# Changing an antibody against a Peptoniphilus FeS cluster biogenesis protein

The target is an FeS cluster biogenesis domain-containing protein from Peptoniphilus.

Target sequence: MRIDSLALKYLHENSIDYIVIKSTMDIQFLGCACGGGTEAKIVPVVEEGRGEFKDSSKFILEVIDNINVYIGKSILNNLDDNSEVSVESKFFKKKLVVKNFKSEVLNKI

Starting antibody Fv, numbered sequentially along each chain: VH: EVQLVESGGGLVKPGGSLKLSCAASGFTFSNRRMSWVRQTPEKRLEWVAMIRSDGSEKYYPDSVKGRFTISRDNAKNTLYLQMSSLRSEDTAMYYCARGYFGLPNDYWGQGTLVTVSA VL: DIQMTQSPASQSASLGESVTITCLASQTVGLKLAWYQQKPGKSPQLLIYAAKALQDGVPSRFSGSGSGTKFSFKISSLQAEDFVSYYCQQTLANSYTFGGGTKLEIK

Predicted structure:
């Protein structure tokens, strides 16, 4: 995993001490009651913080470009050497994202 | 349970060749960097090869560059080390070791002994 | 290559004592330093990574500190099973250099 130059600049400019990479469920409800169901997909979430990250027992620590990157143990198989922390900018809001995350569709009902 | 099982070690004469194998199980092999690390009779640990999870890049110290080739078969969950032009200083226990990105190796096999002697 | 100088090469201590082992890097490695334990006849086992992060299942009597070029590894309240060998390793680049090792012996 790497941090792209724009994301690294963002982290430095905002005095971010660490980032946390974990997952959430993206749930899509199919709209037809006669054949409908749910589709769930693991997607990445990046949080940023300052100071000390507490409760690191569910995370491993990777230090990349002097940034502390805490990676959820549950998503280690969703990441590899080609995964990248980037920044997306839309209008007036910047947000850290993970590129090349191996998302999986979990279930259909 | 995670397992790394090395094989292919043995006695070989200087200038000879040997191919080591490492069978992996109990984890997603294709997402992990893999390394070969050797321990000399003097108990010094020496990194000798590393390969990215997809096999796209391989890294070696100068002491083995051009003589050793690391490779992997992700379909068979197997890591390899092809050694050639072997020298007496290559005598060591060779460990297969699992990584993750730039993190240190979090799991090591039991090793396979390579002895290079006339 | 980044040279790692580990000291002492051997050390004697008694049960319940504390010991400290040091590693010096020839150039800065930031926080990219690991500590391994090796029992006789066994492969190395990772204890500490990122200078001070404990690997899962490692007792809290093991600790690491330092950054840049100077690093320390401490074992508090020595247990009988701790009298084995320890190695540091820099993990900054795609080249991973080990210290020369420290053998810890019981008095």
């Amino acid at each position: 995993m790497r941090i792209d130059s724009l994301a690294l600049k963002y982290l430095h400019e905002n005095s971010i001490d660490y980032i946390v990479i974990k997952s959430t469920m993206d749930i899509q409800f199919l709209g037809c009651a006669c054949g409908g169901g749910t589709e769930a997909k693991i997607v990445p979430v990046v949080e940023e913080g300052r100071g000390e990250f507490k409760d690191s027992s569910k995370f491993i620590l990777e230090v990349i470009d002097n940034i502390n990157v805490y990676i959820g143990k549950s998503i280690l198989n969703n990441l590899d050497d080609n995964s990248e922390v980037s920044v997306e900018s839309k209008f007036f809001k910047k947000k850290l994202v993970v590129k090349n995350f191996k998302s999986e569709v979990l279930n259909k009902i | 349970e995670v397992q790394l099982v090395e094989s292919g070690g043995g006695l070989v004469k200087p200038g000879g060749s040997l191919k080591l194998s490492c069978a992996a199980s109990g984890f997603t092999f294709s997402n992990r960097r893999m390394s070969w690390v050797r321990q000399t009779p003097e108990k010094r640990l020496e990194w000798v090869a590393m390969i990215r999870s997809d096999g796209s890049e391989k890294y070696y110290p100068d002491s083995v560059k051009g003589r050793f080739t690391i490779s992997r078969d992700n379909a068979k969950n197997t890591l390899y080390l092809q050694m050639s032009s072997l020298r007496s200083e290559d005598t060591a226990m060779y460990y297969c070791a699992r990584g993750y990105f730039g993190l240190p190796n979090d799991y090591w096999g039991q090793g396979t002994l390579v002895t290079v002697s006339a | 290559d980044i040279q790692m100088t580990q000291s002492p090469a051997s050390q004697s201590a008694s049960l319940g004592e504390s010991v400290t082992i040091t590693c010096l890097a020839s150039q800065t490695v930031g926080l990219k330093l690991a500590w391994y334990q090796q029992k006789p006849g066994k492969s190395p086992q990772l204890l500490i990574y990122a200078a001070k992060a404990l690997q899962d299942g490692v007792p809290s009597r093991f600790s690491g500190s330092g950054s840049g070029t100077k690093f320390s590894f401490k074992i508090s309240s020595l247990q009988a099973e701790d009298f084995v060998s320890y190695y540091c390793q820099q993990t900054l680049a795609n080249s991973y250099t080990f210290g020369g090792g420290t053998k810890l012996e019981i008095k």

All structures and binding effects here are computed estimates that would need confirming by experiment.

## 1. Heavy Asn31→Arg/Ser53→Thr

The predicted affinity of Asn31→Arg/Ser53→Thr came out far behind the parent, meaning the best design so far. Heavy Asn31 in CDR-H1 had hydrogen-bonded to the target's Lys102 and Asn77 backbone, and heavy Ser53 in CDR-H2 to its Asp81. The mutant could not be placed reliably, leaving the loss unexplained.

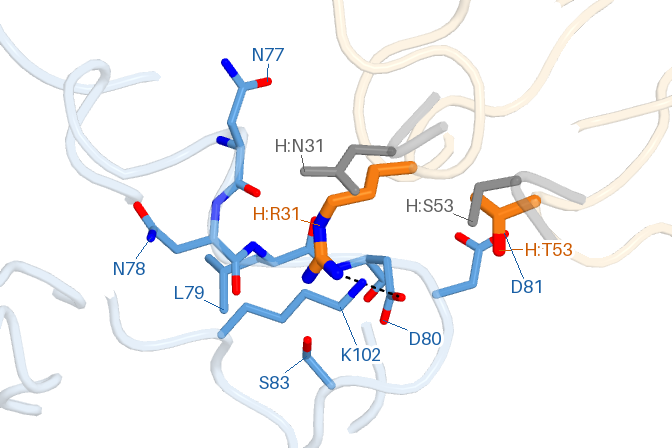
Heavy Asn31→Arg/Ser53→Thr, with old side chains gray, new ones orange, and target residues including Asn77, Asp81 and Lys102 blue. Dashes in these pictures mark polar contacts in a single prediction; the text goes by what most predictions agree on, which may be fewer bonds.

## 2. Heavy Ser53→Thr/Phe101→Gly

Ser53→Thr/Phe101→Gly greatly weakened predicted binding. Heavy Phe101 in CDR-H3 had nestled among the target's Met1, Ile71 and Leu79 to Asp81. No dependable complex emerged, but removing that ring may have left a hydrophobic gap that nothing else filled.

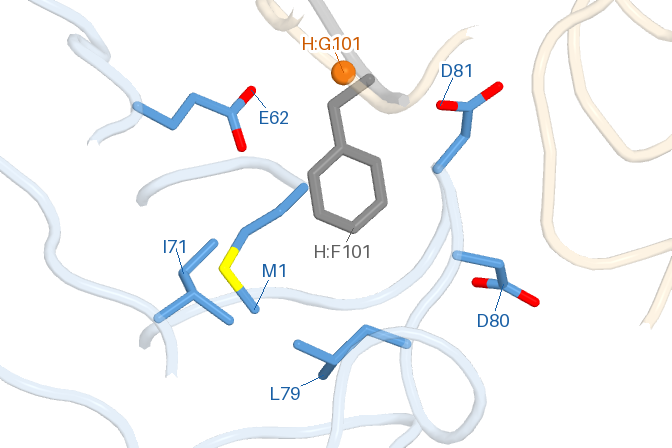
Heavy Phe101→Gly near target Met1, Ile71 and Leu79.

## 3. Heavy Tyr100→Trp/Phe101→Gly and light Tyr49→Pro

The Tyr100→Trp/Phe101→Gly/Tyr49→Pro mutant fell far short of the parent in modelled binding. Heavy Tyr100 had rested against target Ile60 and Leu76, hydrogen-bonding to the latter's backbone. Light Tyr49, a framework residue, had touched target Leu61 and bonded to its backbone, which proline cannot do. The new arrangement was too uncertain to apportion blame.

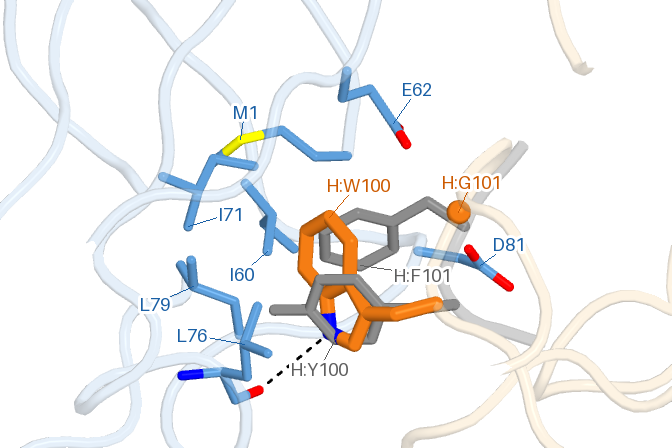
Heavy Tyr100→Trp/Phe101→Gly near target Ile60, Ile71 and Leu76.

## 4. Heavy Thr28→Ser/Leu103→Tyr and light Lys32→Val

For Thr28→Ser/Leu103→Tyr/Lys32→Val, computed affinity came out behind the parent. Light Lys32 in CDR-L1 had formed a salt bridge with target Glu62 and a hydrogen bond to the Val63 backbone. Valine can make neither, and only brushed that strand. Heavy Tyr103 kept leucine's contact with target Ile60 but lost Glu62, while heavy Ser28 just grazed target Asn77, as threonine had. A looser hold on the strand probably contributed.

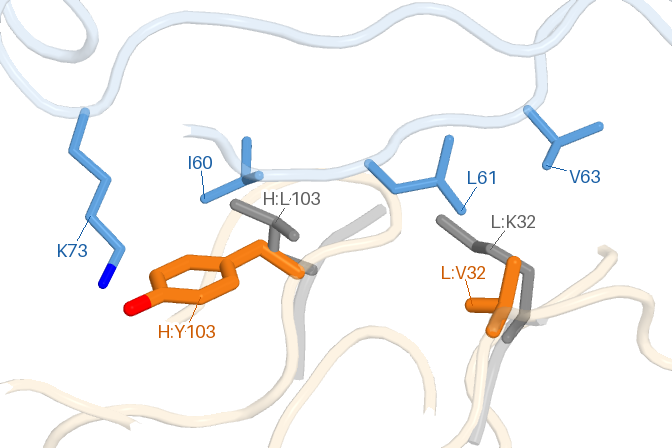
Heavy Leu103→Tyr and light Lys32→Val near target Ile60 and Val63, with the old binder laid onto the new pose.

## 5. Light Leu31→Lys/Tyr49→Phe

Leu31→Lys/Tyr49→Phe was predicted to weaken binding sharply. Light Leu31 had leaned on target Val63, a nonpolar partner less suited to lysine, and phenylalanine lacks the hydroxyl that light Tyr49 offered the target's Leu61 backbone. Either could have mattered, but there was no trustworthy structure to check.

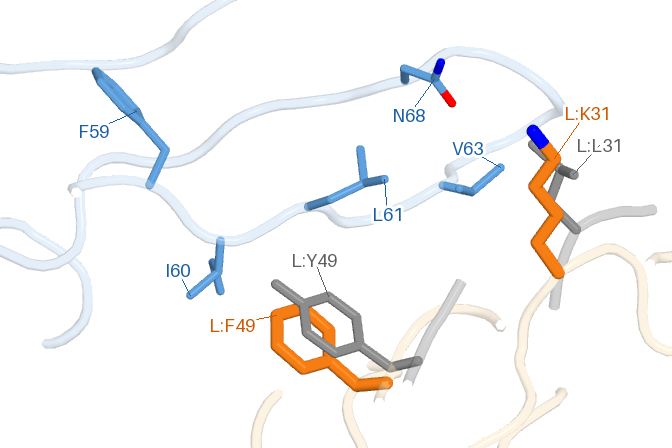
Light Leu31→Lys/Tyr49→Phe near target Leu61 and Val63.

## 6. Light Leu31→Met/Lys32→Val/Ala50→Tyr

In predicted binding, Leu31→Met/Lys32→Val/Ala50→Tyr badly underperformed the parent. Light Ala50 in CDR-L2 had sat against target Leu61, where tyrosine may be too bulky, and valine again removed light Lys32's polar group. The mutant's position was unresolved, so these remain guesses.

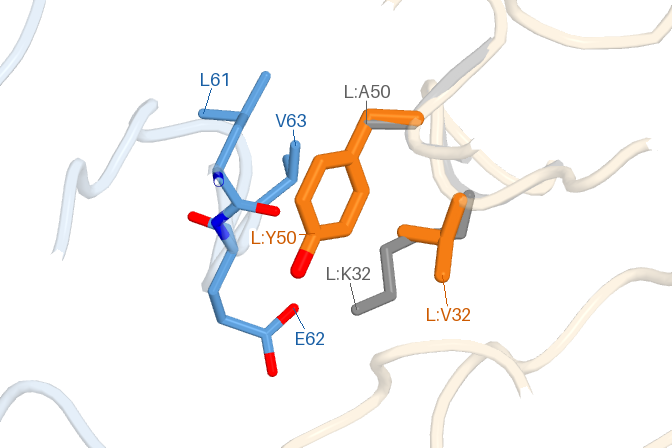
Light Ala50→Tyr/Lys32→Val near target Leu61, Glu62 and Val63, with the mutant laid onto the earlier design's pose.

## 7. Heavy Thr28→Ile/Asn31→Arg

The predicted affinity of Thr28→Ile/Asn31→Arg came out ahead of the parent. Heavy Ile28 settled against target Asn77, on a helix that threonine had scarcely reached. Heavy Arg31 kept the hydrogen bond to that residue's backbone and lay along both Asn77 and target Lys102, giving up asparagine's bond to the lysine.

The larger side chains probably helped by covering more surface, although heavy Leu103 slipped off target Ile60. Arginine had also appeared in mutant 1, so its company evidently mattered. Both changes were carried forward.

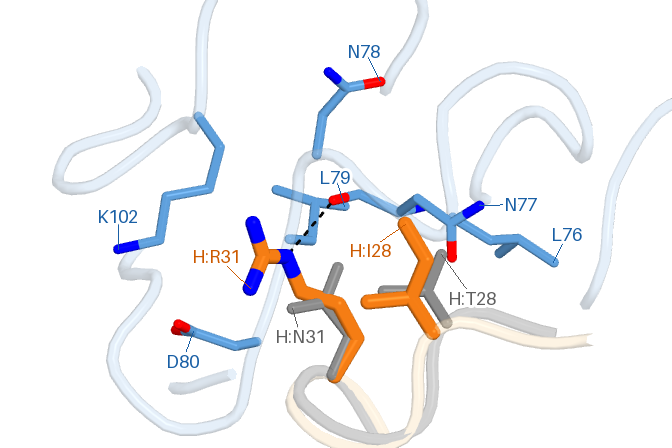
Heavy Thr28→Ile/Asn31→Arg near target Asn77 and Lys102.

## 8. Heavy Arg33→Lys/Tyr100→Glu

Arg33→Lys/Tyr100→Glu greatly reduced modelled binding. Heavy Lys33 kept its positive charge but lost arginine's salt bridge to target Asp81. Heavy Glu100 gave up tyrosine's hold on target Leu76 and hardly met Ile60, while heavy Phe101 shifted toward those residues. A carboxylate probably suits this greasy patch poorly, though the broken salt bridge could matter as much.

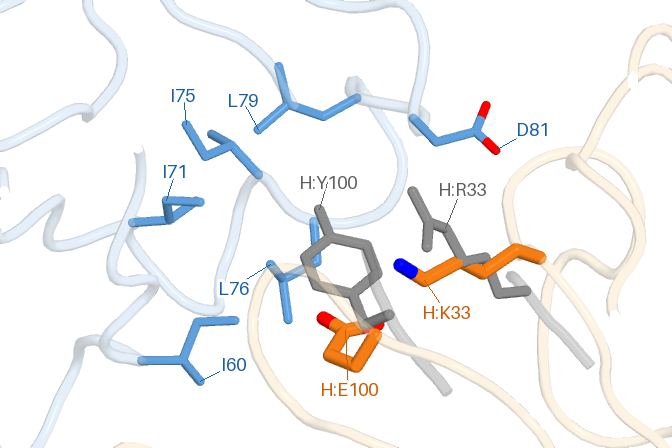
Heavy Arg33→Lys/Tyr100→Glu near target Ile60, Leu76 and Asp81.

## 9. Heavy Tyr100→Phe and light Lys32→Asn/Tyr49→Lys

The Tyr100→Phe/Lys32→Asn/Tyr49→Lys mutant trailed the parent by a wide margin in computed binding. Light Lys49 took over the salt bridge to target Glu62, but the light chain's hydrogen bonds to the Leu61 and Val63 backbones vanished. Heavy Phe100 touched only target Leu76, and the antibody shifted, drawing heavy Ile28 off target Asn77. Relocating the charge apparently could not replace the hold on the strand.

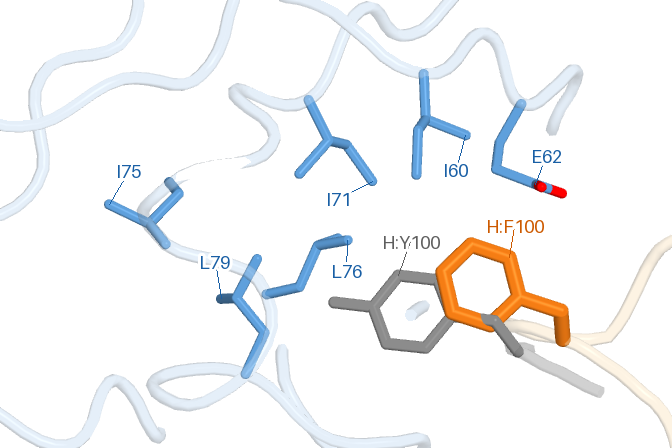
Heavy Tyr100→Phe near target Ile60, Ile71 and Leu76.

## 10. Heavy Leu103→Met and light Lys52→Ser/Asp56→Phe

For Leu103→Met/Lys52→Ser/Asp56→Phe, expected affinity came out well below the parent's. Light Phe56 in CDR-L2 could not reproduce aspartate's salt bridge to target Lys73. Heavy Met103 touched target Ile60 instead of Glu62, and light position 52 made no lasting contact either way. Hydrogen bonds from heavy Asp54 to target Asn82 and heavy Gly102 to target Glu62 also disappeared, suggesting a wider loss of polar pairing.

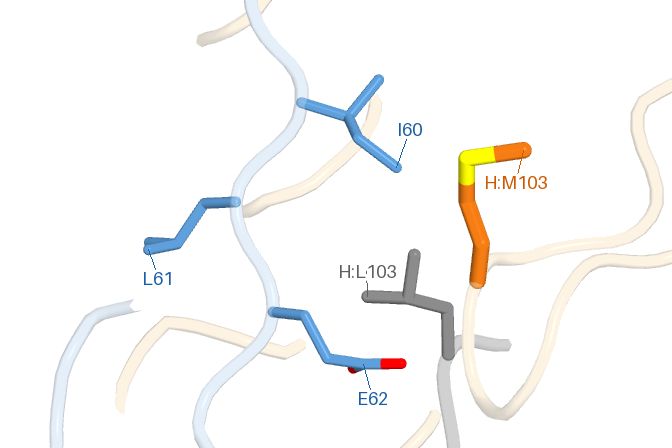
Heavy Leu103→Met near target Ile60 and Glu62.

## 11. Heavy Arg31→Asn and light Lys32→Arg

Arg31→Asn/Lys32→Arg weakened predicted binding considerably. Light Arg32 preserved lysine's links to target Glu62 and Val63. Heavy Asn31 recovered its hydrogen bond to target Lys102 but lost arginine's broader contact with Asn77 and Lys102, and heavy Asp54 let go of target Asn82. That points tentatively to the heavy chain change.

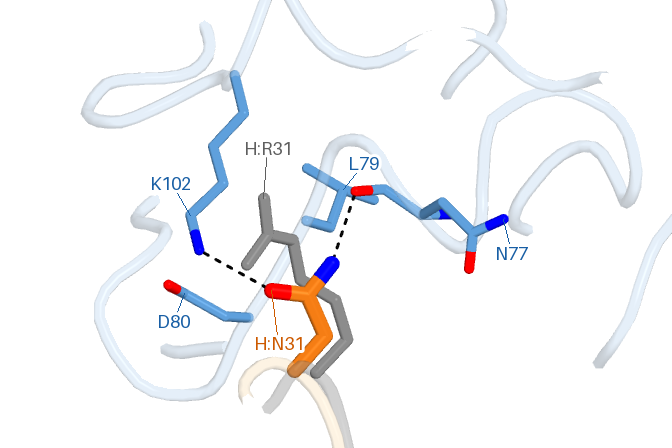
Heavy Arg31→Asn near target Asn77 and Lys102.

## 12. Heavy Ser53→Ala/Tyr100→Phe

The modelled binding of Ser53→Ala/Tyr100→Phe was far poorer than the parent's. Each change removed a hydroxyl. Heavy Ala53 held target Asp81 only through its backbone, and heavy Phe100 stayed against target Ile60 and Leu76 without bonding to the latter's backbone. Heavy Arg31 gained a salt bridge to target Asp80 but neared the like-charged Lys102. The lost hydrogen bonds seem to have gone uncompensated.

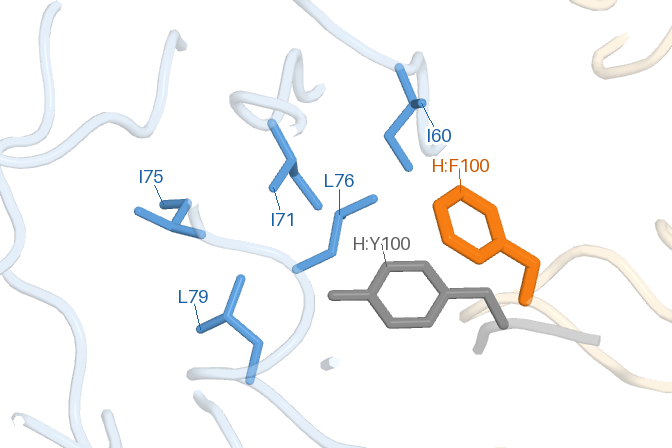
Heavy Tyr100→Phe near target Ile60 and Leu76.

## 13. Heavy Ser53→Thr/Tyr100→Phe/Phe101→Gly

The computed affinity of Ser53→Thr/Tyr100→Phe/Phe101→Gly came out ahead of the parent. Heavy Gly101 made little contact, but heavy Phe100 now reached target Ile71 and Leu79, former partners of the neighbouring ring, as well as Ile60 and Leu76. Heavy Thr53 kept serine's bonds to target Asp81, added one to its backbone, and fitted against Asp80 and Asp81. Light Lys32 lost its salt bridge to target Glu62.

Removing one ring apparently let the other cover the hydrophobic patch. Phe100 had not done so beside Phe101 in mutants 9 and 12, and Gly101 had fared badly beside tyrosine or tryptophan in mutants 2 and 3, though other positions differed too. All three changes were kept.

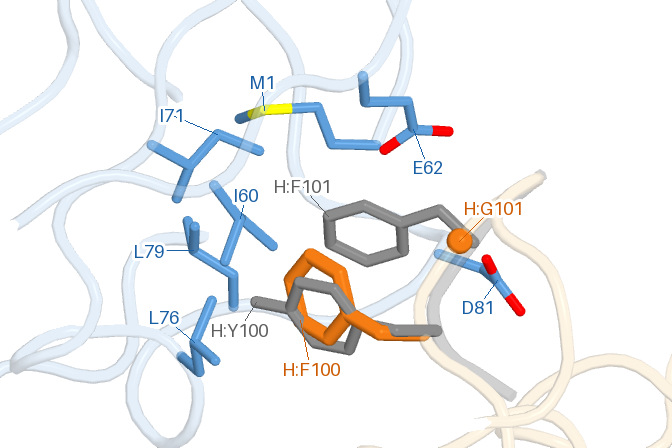
Heavy Tyr100→Phe/Phe101→Gly near target Ile60, Ile71, Leu76 and Leu79.

## 14. Heavy Arg52→His/Gly101→Ser

Arg52→His/Gly101→Ser strengthened predicted binding. Heavy Ser101 stayed small while adding hydrogen bonds to target Glu62 and the Met1 backbone. Heavy His52 in CDR-H2 still touched target Asp81, losing arginine's bond to its backbone but also an unfavorable closeness to target Arg2. Light Tyr49 regained its bond to the target's Leu61 backbone, while heavy Thr53 lost one to target Asp81. The serine's bonds, the eased repulsion or both could explain the gain, and this mutant became the parent.

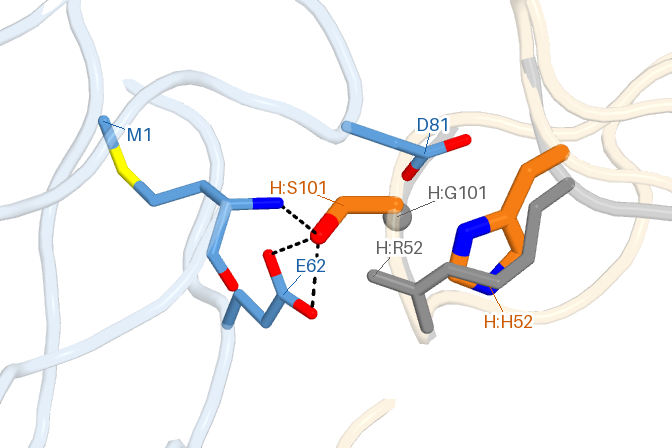
Heavy Arg52→His/Gly101→Ser near target Met1, Glu62 and Asp81.

## 15. Heavy Arg31→Asn/Phe100→Tyr

Arg31→Asn/Phe100→Tyr heavily underperformed the parent in expected binding. These reversions shortened the side chain lying along target Asn77 and Lys102 and returned a hydroxyl to the ring among target Ile60, Ile71, Leu76 and Leu79. That nonpolar setting may disfavor tyrosine, but no convincing complex was available to show it.

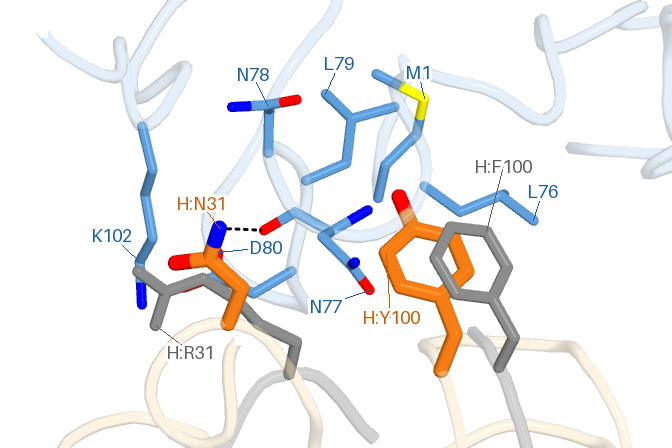
Heavy Arg31→Asn/Phe100→Tyr near target Leu76, Asn77 and Lys102.

## 16. Heavy Gly102→His/Leu103→Ile

The predicted affinity of Gly102→His/Leu103→Ile came out far behind the parent. Heavy His102 retained the backbone hydrogen bond to target Glu62, heavy Ile103 still met target Ile60 and Glu62, and contacts elsewhere even grew. The contacts do not explain this result. Strain in CDR-H3 is possible, since glycine permits backbone shapes that other residues resist.

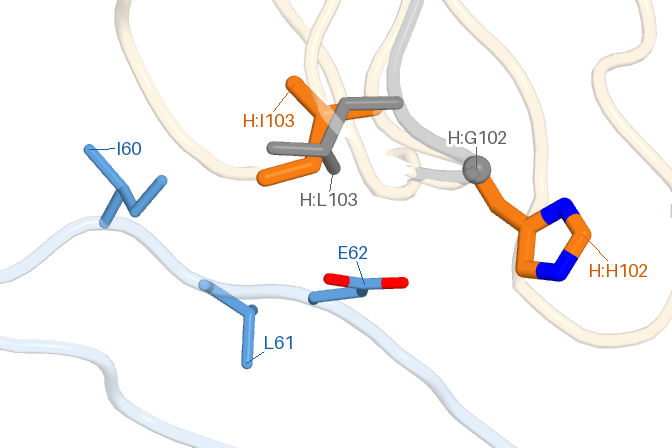
Heavy Gly102→His/Leu103→Ile near target Ile60 and Glu62.

## 17. Heavy Thr53→His and light Lys32→Asp

Thr53→His/Lys32→Asp weakened computed binding. Heavy His53 added side-chain hydrogen bonds to target Asp80 and Asp81 and reached Asn82. Light Asp32, however, lost lysine's bond to the target's Val63 backbone and brought a negative charge toward the strand bearing Glu62. That cost may have outweighed any benefit from histidine.

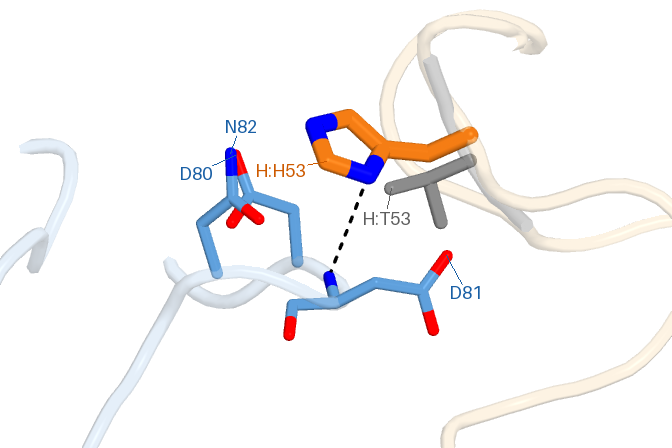
Heavy Thr53→His near target Asp80, Asp81 and Asn82.

## 18. Heavy Arg31→Asn/His52→Arg/Phe100→Tyr

Modelled binding for Arg31→Asn/His52→Arg/Phe100→Tyr fell far below the parent's. This repeated mutant 15 while restoring heavy Arg52 where histidine had touched target Asp81. Again the complex could not be placed with confidence, so arginine offered no evident rescue.

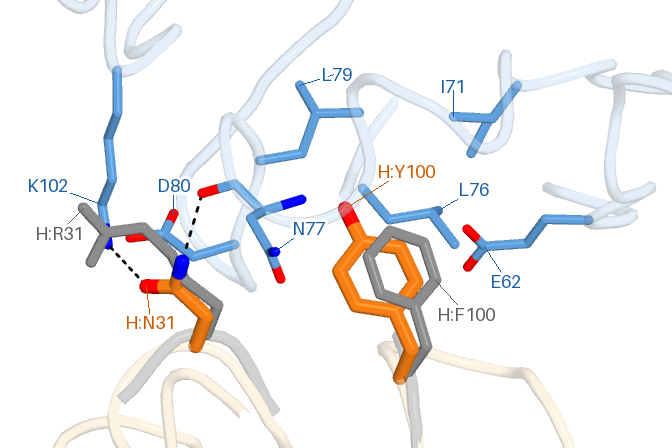
Heavy Arg31→Asn/Phe100→Tyr near target Ile71, Leu76, Asn77 and Lys102.

## The final design and what the target wants

Mutant 14 was the best overall, with a confidently modelled interface and far better predicted binding than the start. It carried heavy Thr28→Ile/Asn31→Arg/Arg52→His/Ser53→Thr/Tyr100→Phe/Phe101→Ser and an unchanged light chain.

Final sequence: VH: EVQLVESGGGLVKPGGSLKLSCAASGFIFSRRRMSWVRQTPEKRLEWVAMIHTDGSEKYYPDSVKGRFTISRDNAKNTLYLQMSSLRSEDTAMYYCARGFSGLPNDYWGQGTLVTVSA VL: DIQMTQSPASQSASLGESVTITCLASQTVGLKLAWYQQKPGKSPQLLIYAAKALQDGVPSRFSGSGSGTKFSFKISSLQAEDFVSYYCQQTLANSYTFGGGTKLEIK

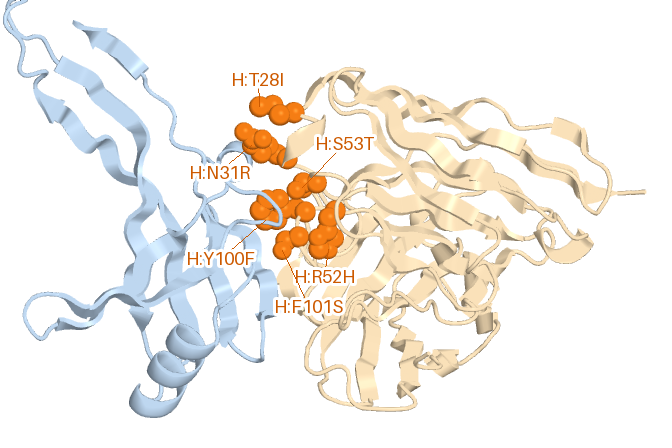
The whole final complex, with the target pale blue, the binder pale orange and side chains that differ from the start as orange spheres.

No change was tested alone, so the predictions favor combinations. At the center, they favor heavy Phe100 on the target's hydrophobic Ile60, Ile71, Leu76 and Leu79, beside a small residue at heavy 101, preferably a serine bonding to target Met1 and Glu62. Heavy Gly102 and Leu103 complete the hold on target Glu62 and Ile60.

Around target Asn77 and Lys102, they favor the larger heavy Ile28 and Arg31. The target's Asp80 to Asn82 loop suits polar partners: heavy Arg33 for a salt bridge, with heavy His52, Thr53 and Asp54 alongside.

Along the target's Leu61 to Val63 strand, the predictions favor light Lys32 and Tyr49 as donors to the backbone, flanked by nonpolar light Leu31 and Ala50, with light Asp56 pairing with target Lys73. They argue against removing those polar partners, putting a charge on the hydrophobic patch, or dropping the ring at heavy 101 without another taking over its contacts.